Side-chain edits to a minibinder for an alphaproteobacterial thioesterase

Target thioesterase: MSNRPEPNPKHFYPYMLTMTTRWNDQDIYGHMNNMVYGEMFDTVVNRLLIEHGILDFTTSTHIGLVVASQYQFFEGANYPEELDVGVGIHHLGRTSVGYSFALFRPGKDLAAAQGSYTHVFVERQTHKPTALWPELRQLMREHWLRDGSMPPEP

Starting binder: GLTKKEKWNKIMRNFLENELAYDLGFKAEYEAELKAARKELRAAQASPERGSKAGKKKIERLERKVAFIEGAVEVFEEKIADSKRGLAAL

The site is a stretch of the target's β-sheet and its neighboring loops, with a hydrophobic patch around Val67 beside a more polar area around Gln70 and His90. The 90-residue binder lays two helices across it. All structures and binding effects here are computed, and none has been measured. Each round edits the baseline, meaning the best design so far, and edits carry forward only where stated.

1. We change phenylalanine 68 to valine in the binder's second helix, where the ring rests on target Leu65, Val67 and Val122. The sequence containing this edit is predicted to bind far more loosely. No reliable pose emerges, but valine is probably too short to cover that hydrophobic patch.

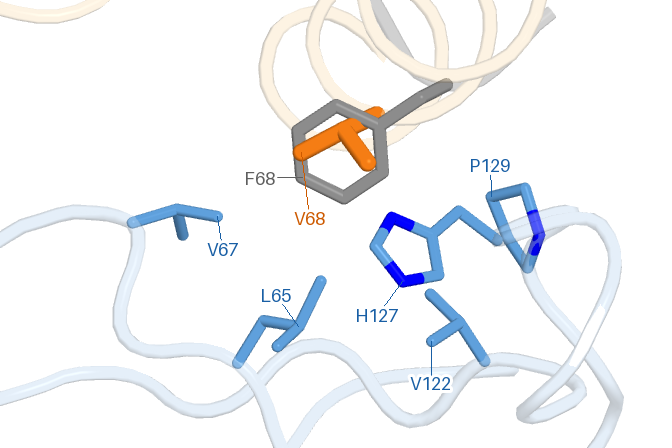
Phenylalanine 68 to valine near target Leu65, Val67 and Val122, with the old side chain gray, the new one orange and target residues blue. Dashes in these pictures mark polar contacts in a single prediction; the description keeps to bonds found in a majority of the models.

2. Next come phenylalanine 76 to tyrosine and glutamate 78 to aspartate, both in the second helix. The ring lies against target Val67 and Ala68, while the glutamate hydrogen-bonds to the backbone of target Arg94. So here's the deal with this variant: its modelled binding is much worse. Tyrosine keeps the same neighbors, whereas aspartate loses the bond and only grazes target His91. This round alone cannot apportion the blame.

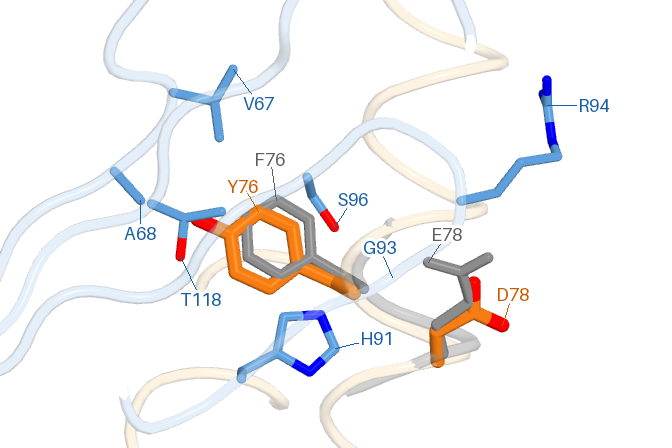
Phenylalanine 76 to tyrosine and glutamate 78 to aspartate, with target Val67, Ala68, His91 and Arg94.

3. Now phenylalanine 76 to tyrosine comes alone, over target Val67 and Ala68. On this edit, predicted binding suffers badly. Both contacts persist, so they don't explain the loss. Perhaps the added hydroxyl is crowded, or buried without a partner.

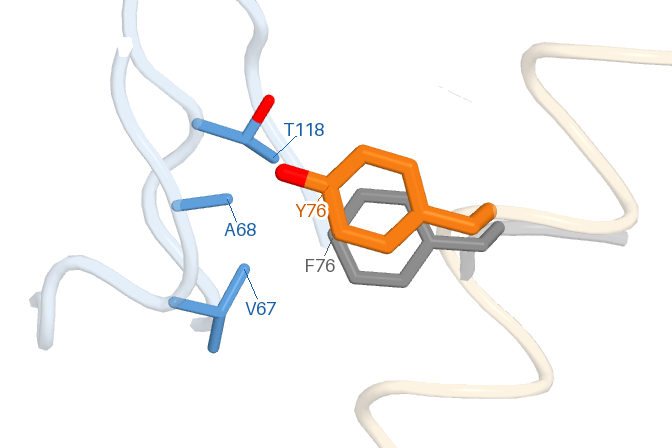
Phenylalanine 76 to tyrosine, with target Val67, Ala68 and Thr118.

4. We pair phenylalanine 15 to glutamate, in the first helix, with glutamate 78 to arginine. The old residues meet target His90 and the Arg94 backbone, respectively. Against the target, the pair is expected to make for a far worse binder. There is no trustworthy pose to inspect. Replacing a packed ring with a charge could be costly, as could bringing a positive charge near target Arg94.

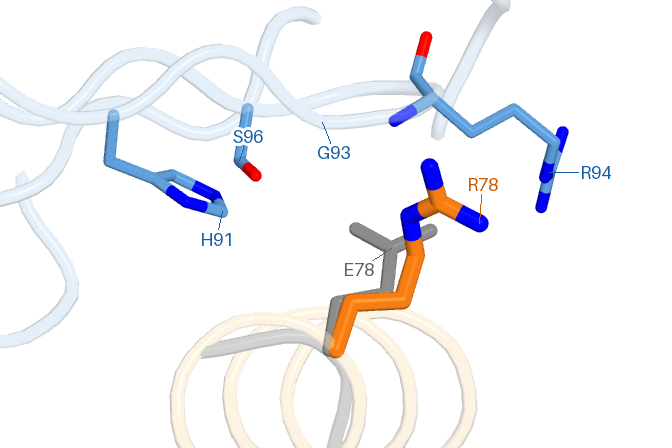
Glutamate 78 to arginine, laid onto the earlier design's pose, with target His91, Gly93 and Arg94.

5. Asparagine 14 to tryptophan replaces a first-helix residue that hydrogen-bonds to the backbone of target Arg4. The sequence containing tryptophan is computed to bind more loosely. The indole lies along target Asn3, Arg4 and Pro5, but that packing apparently cannot repay the lost bond.

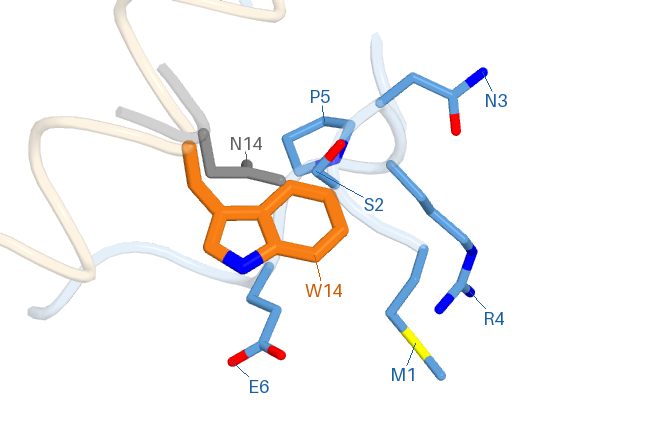
Asparagine 14 to tryptophan, with target Asn3, Arg4 and Pro5.

6. Glutamate 19 to arginine reverses a first-helix charge whose carboxylate hydrogen-bonds to target Gln70 and Ser116. The story with this variant is that it binds worse in the prediction. Arginine leans on target His90 and makes neither bond, suggesting that this polar cluster prefers an acceptor.

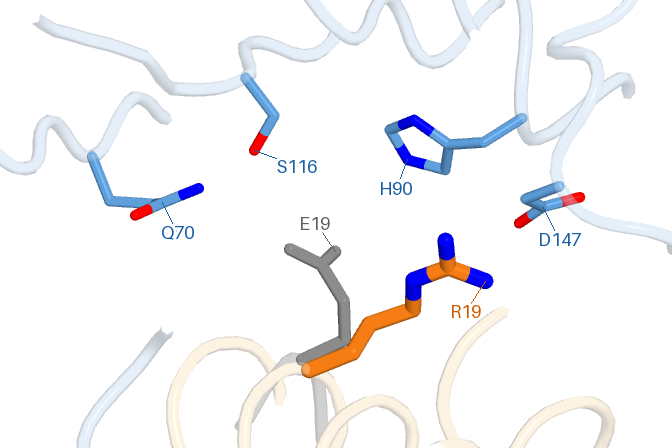
Glutamate 19 to arginine, with target Gln70, His90 and Ser116.

7. Farther along that helix, we change tyrosine 30 to methionine. The tyrosine both touches target Val67 and hydrogen-bonds to its backbone. With this edit, modelled binding suffers. Methionine finds no lasting contact, plausibly because it offers neither a rigid ring nor a hydrogen-bond donor.

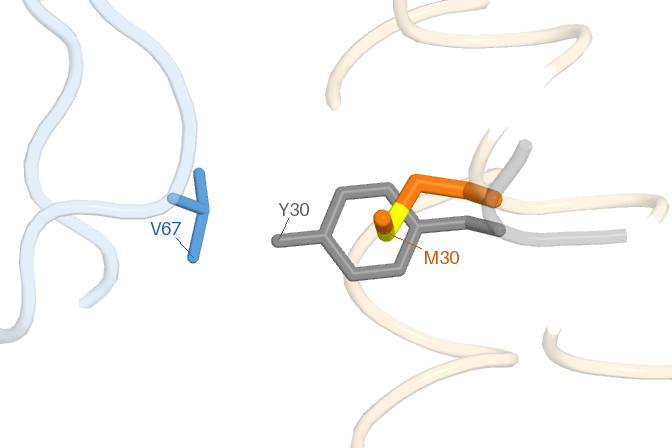
Tyrosine 30 to methionine, with target Val67.

8. Phenylalanine 26 to proline replaces a first-helix ring covering target Ala68. The edit makes for a worse predicted binder. Proline has no consistent hold on the target, although binder Tyr22 gains packing and a backbone hydrogen bond at target Ser69, and binder Glu78 meets target Gly93. Losing the ring probably hurts, and proline may also distort the helix.

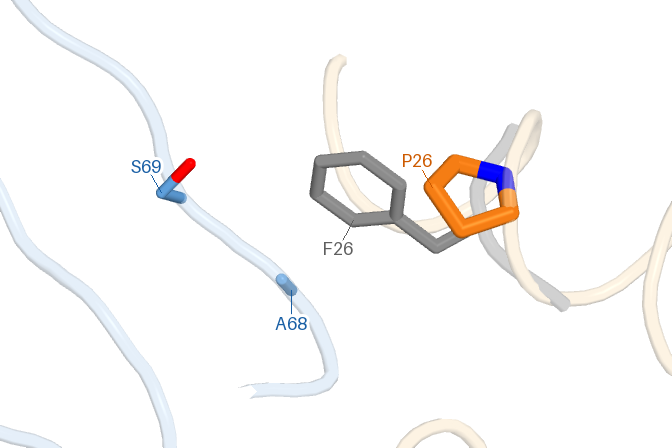
Phenylalanine 26 to proline, with target Ala68 and Ser69.

9. We combine asparagine 18 to valine in the first helix with arginine 64 to aspartate in the second. The asparagine only brushes target Asn3, Arg4 and Pro5, and the arginine rests on target Thr126. The sequence containing both is predicted to bind more tightly and becomes the baseline. Valine settles against target Pro5, aspartate keeps the Thr126 contact, and binder Asn14 gains a hydrogen bond to the backbone of target Glu6. Nonpolar packing on proline could help, as could a negative charge near target Lys128, but neither edit is tested alone.

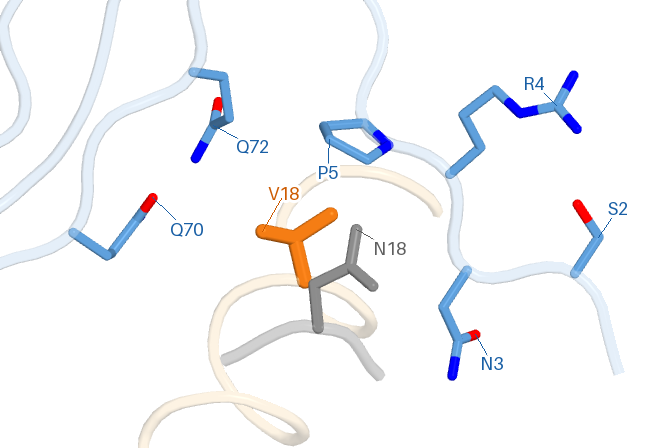
Asparagine 18 to valine, with target Asn3, Arg4 and Pro5.

10. Tyrosine 30 to tryptophan revisits the ring that touches target Val67 and bonds to its backbone. Here's the deal with this variant: it is expected to bind about the same, so tyrosine stays. Tryptophan preserves both interactions, presumably donating through its indole NH. Set beside methionine, this suggests the position wants an aromatic donor.

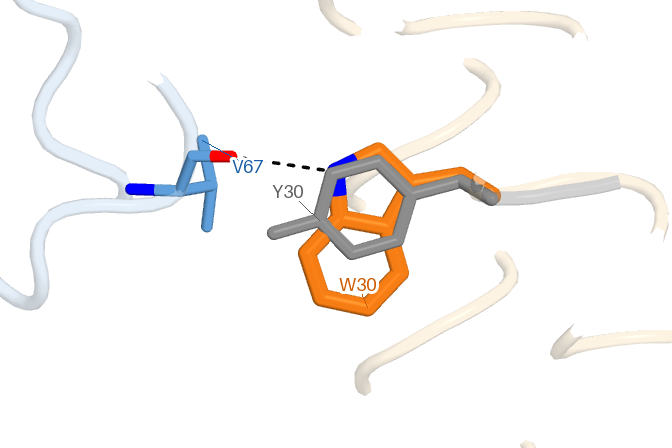
Tyrosine 30 to tryptophan, with target Val67.

11. Asparagine 14 to glutamine lengthens an amide that now bonds to the backbones of target Arg4 and Glu6. On this edit, computed binding improves, and glutamine joins the baseline. It gives up the Arg4 bond, keeps the Glu6 bond and fits against target Pro5 and Glu6. Binder Met12 and Phe15 also pick up target Phe12 and Ser100, respectively. The extra methylene may improve packing while retaining a backbone bond, which tryptophan lacks here.

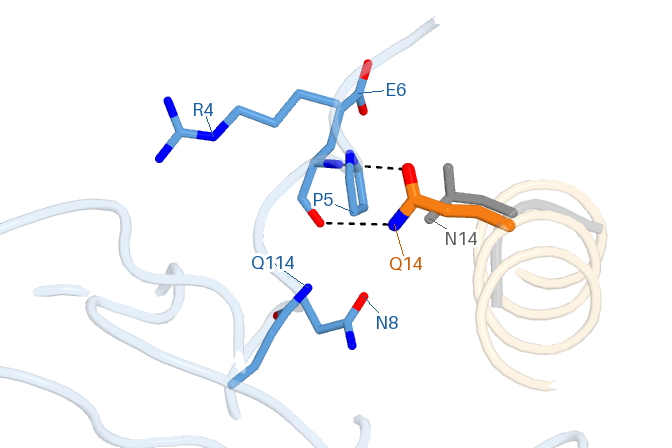
Asparagine 14 to glutamine, with target Arg4, Pro5 and Glu6.

12. Isoleucine 11 to threonine and valine 18 to glycine come together in the first helix. The isoleucine contacts target Pro9 and Phe12, and the valine target Pro5. Against the target, they make for a worse modelled binder. Neither replacement holds a contact, and the losses spread, including binder Met12 on target Phe12 and binder Glu19's bond to target His90. Reduced hydrophobic packing is a likely cause, perhaps with glycine loosening the helix, though the two edits cannot be separated.

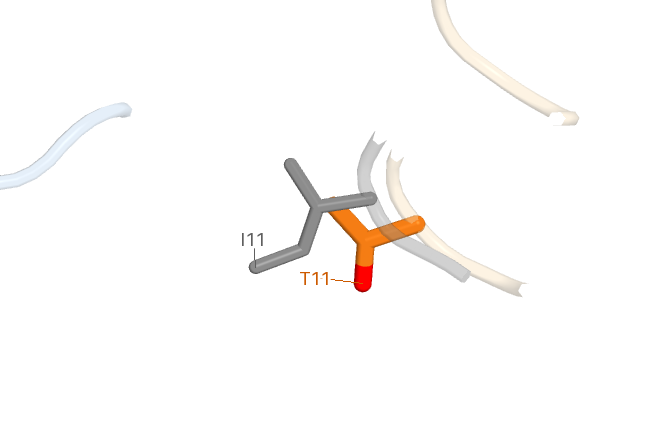
Isoleucine 11 to threonine, with the old binder laid onto the new pose and no target residue close enough to draw.

13. Glutamate 78 to aspartate now comes alone, shortening a side chain that touches target Gly93 and bonds to the Arg94 backbone. This sequence binds with essentially unchanged predicted tightness, and glutamate stays. Aspartate merely skims target His91, and binder Glu74 loses its salt bridge to target Arg94. These loop interactions seem to add little, which fits tyrosine being the trouble in round 2.

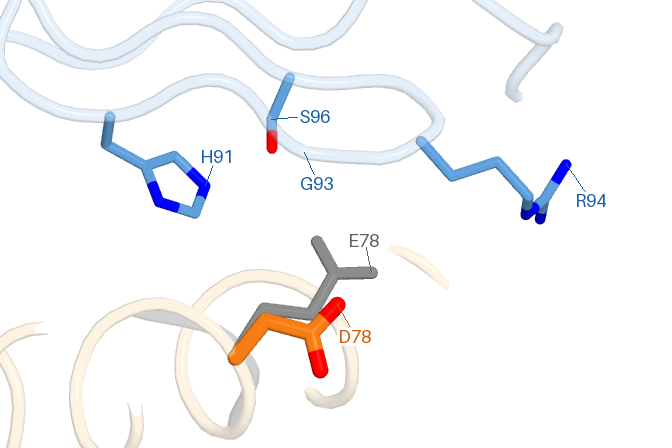
Glutamate 78 to aspartate, with target His91, Gly93 and Arg94.

14. We return to the ring over target Val67 and Ala68 with phenylalanine 76 to isoleucine. As for this variant, it is computed to bind about the same, and phenylalanine remains. Isoleucine hardly reaches either residue, while first-helix contacts reshuffle, with target Leu145 passing from binder Phe15 to Trp8. Given the tyrosine result, being nonpolar may matter more here than being aromatic.

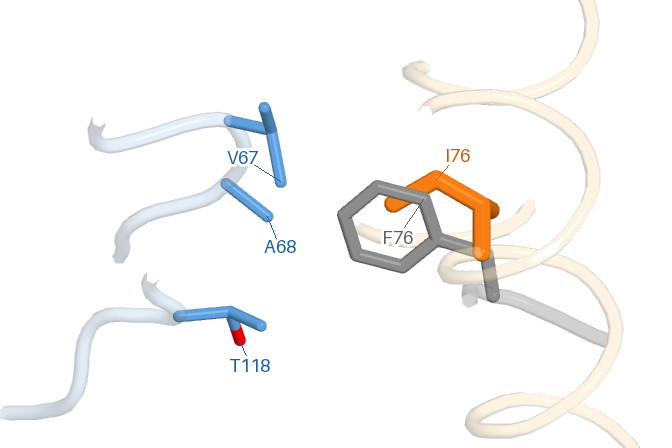
Phenylalanine 76 to isoleucine, with target Val67, Ala68 and Thr118.

15. Valine 75 to alanine trims a second-helix residue sitting on target Ser96. With this edit, predicted binding improves, and alanine enters the baseline. It makes only glancing contact with target His91, Ser96 and Val120, while binder Phe76 now reaches target Thr118. The smaller side chain may let the helix seat better, and alanine also favors helical structure more than valine does.

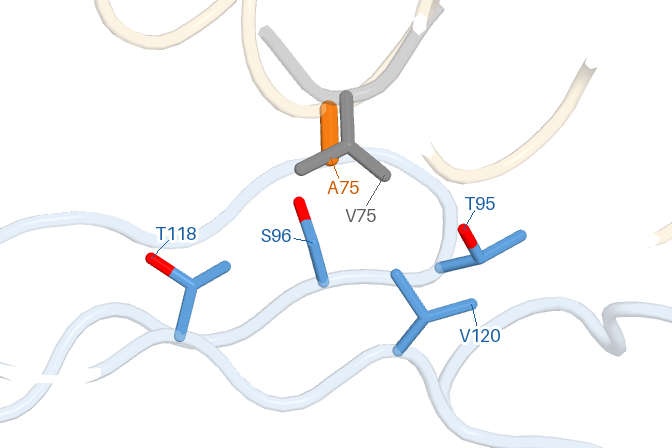
Valine 75 to alanine, with target Ser96, Thr118 and Val120.

16. Phenylalanine 26 to proline is tried on this baseline, where the ring still covers target Ala68. The edit is expected to make for a worse binder. Proline does touch Ala68 this time, but binder Phe76 loses target Thr118. Since proline hurts with or without the local contact, a disturbed helix is a plausible explanation.

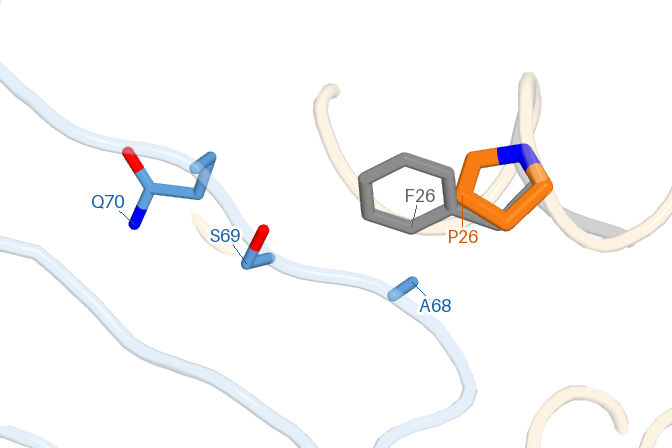
Phenylalanine 26 to proline, with target Ala68, Ser69 and Gln70.

The best design comes from round 15 and carries Gln14, Val18, Asp64 and Ala75. It is predicted to bind far better than the start, with a confidently modelled interface in which binder Asp64 forms a salt bridge to target Lys128.

Final binder: GLTKKEKWNKIMRQFLEVELAYDLGFKAEYEAELKAARKELRAAQASPERGSKAGKKKIERLEDKVAFIEGAVEAFEEKIADSKRGLAAL

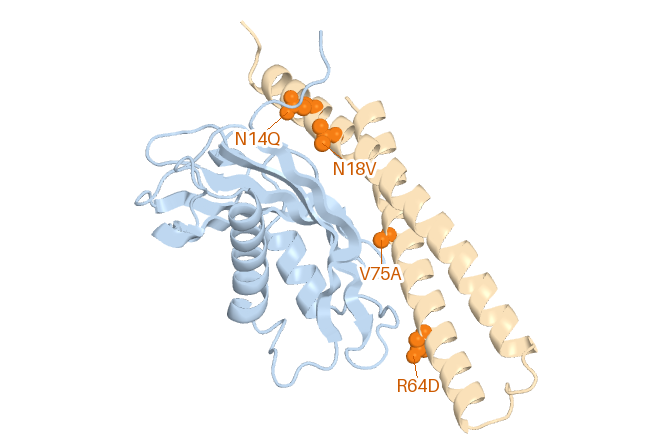
The final complex, with the target pale blue, the binder pale orange and side chains that differ from the start as orange spheres.

For this target, the predictions favor a hydrophobic cover over the strand bearing Val67 and Ala68. The binder supplies it with phenylalanines at 26 and 68, an aromatic hydrogen-bond donor at 30, and a nonpolar residue at 76 beside a small one at 75. Near target Gln70 and His90, they favor glutamate at binder position 19. Along the target's N-terminal segment, they favor glutamine at 14, which both packs and bonds to backbone. Hydrophobic residues at binder positions 11, 15 and 18 and aspartate at 64 also look useful, though that evidence comes from paired edits, and position 78 accepts either acid. The predictions argue against proline at 26, valine at 68, tyrosine at 76, and trading away the hydrogen bonding at 14, 19 or 30.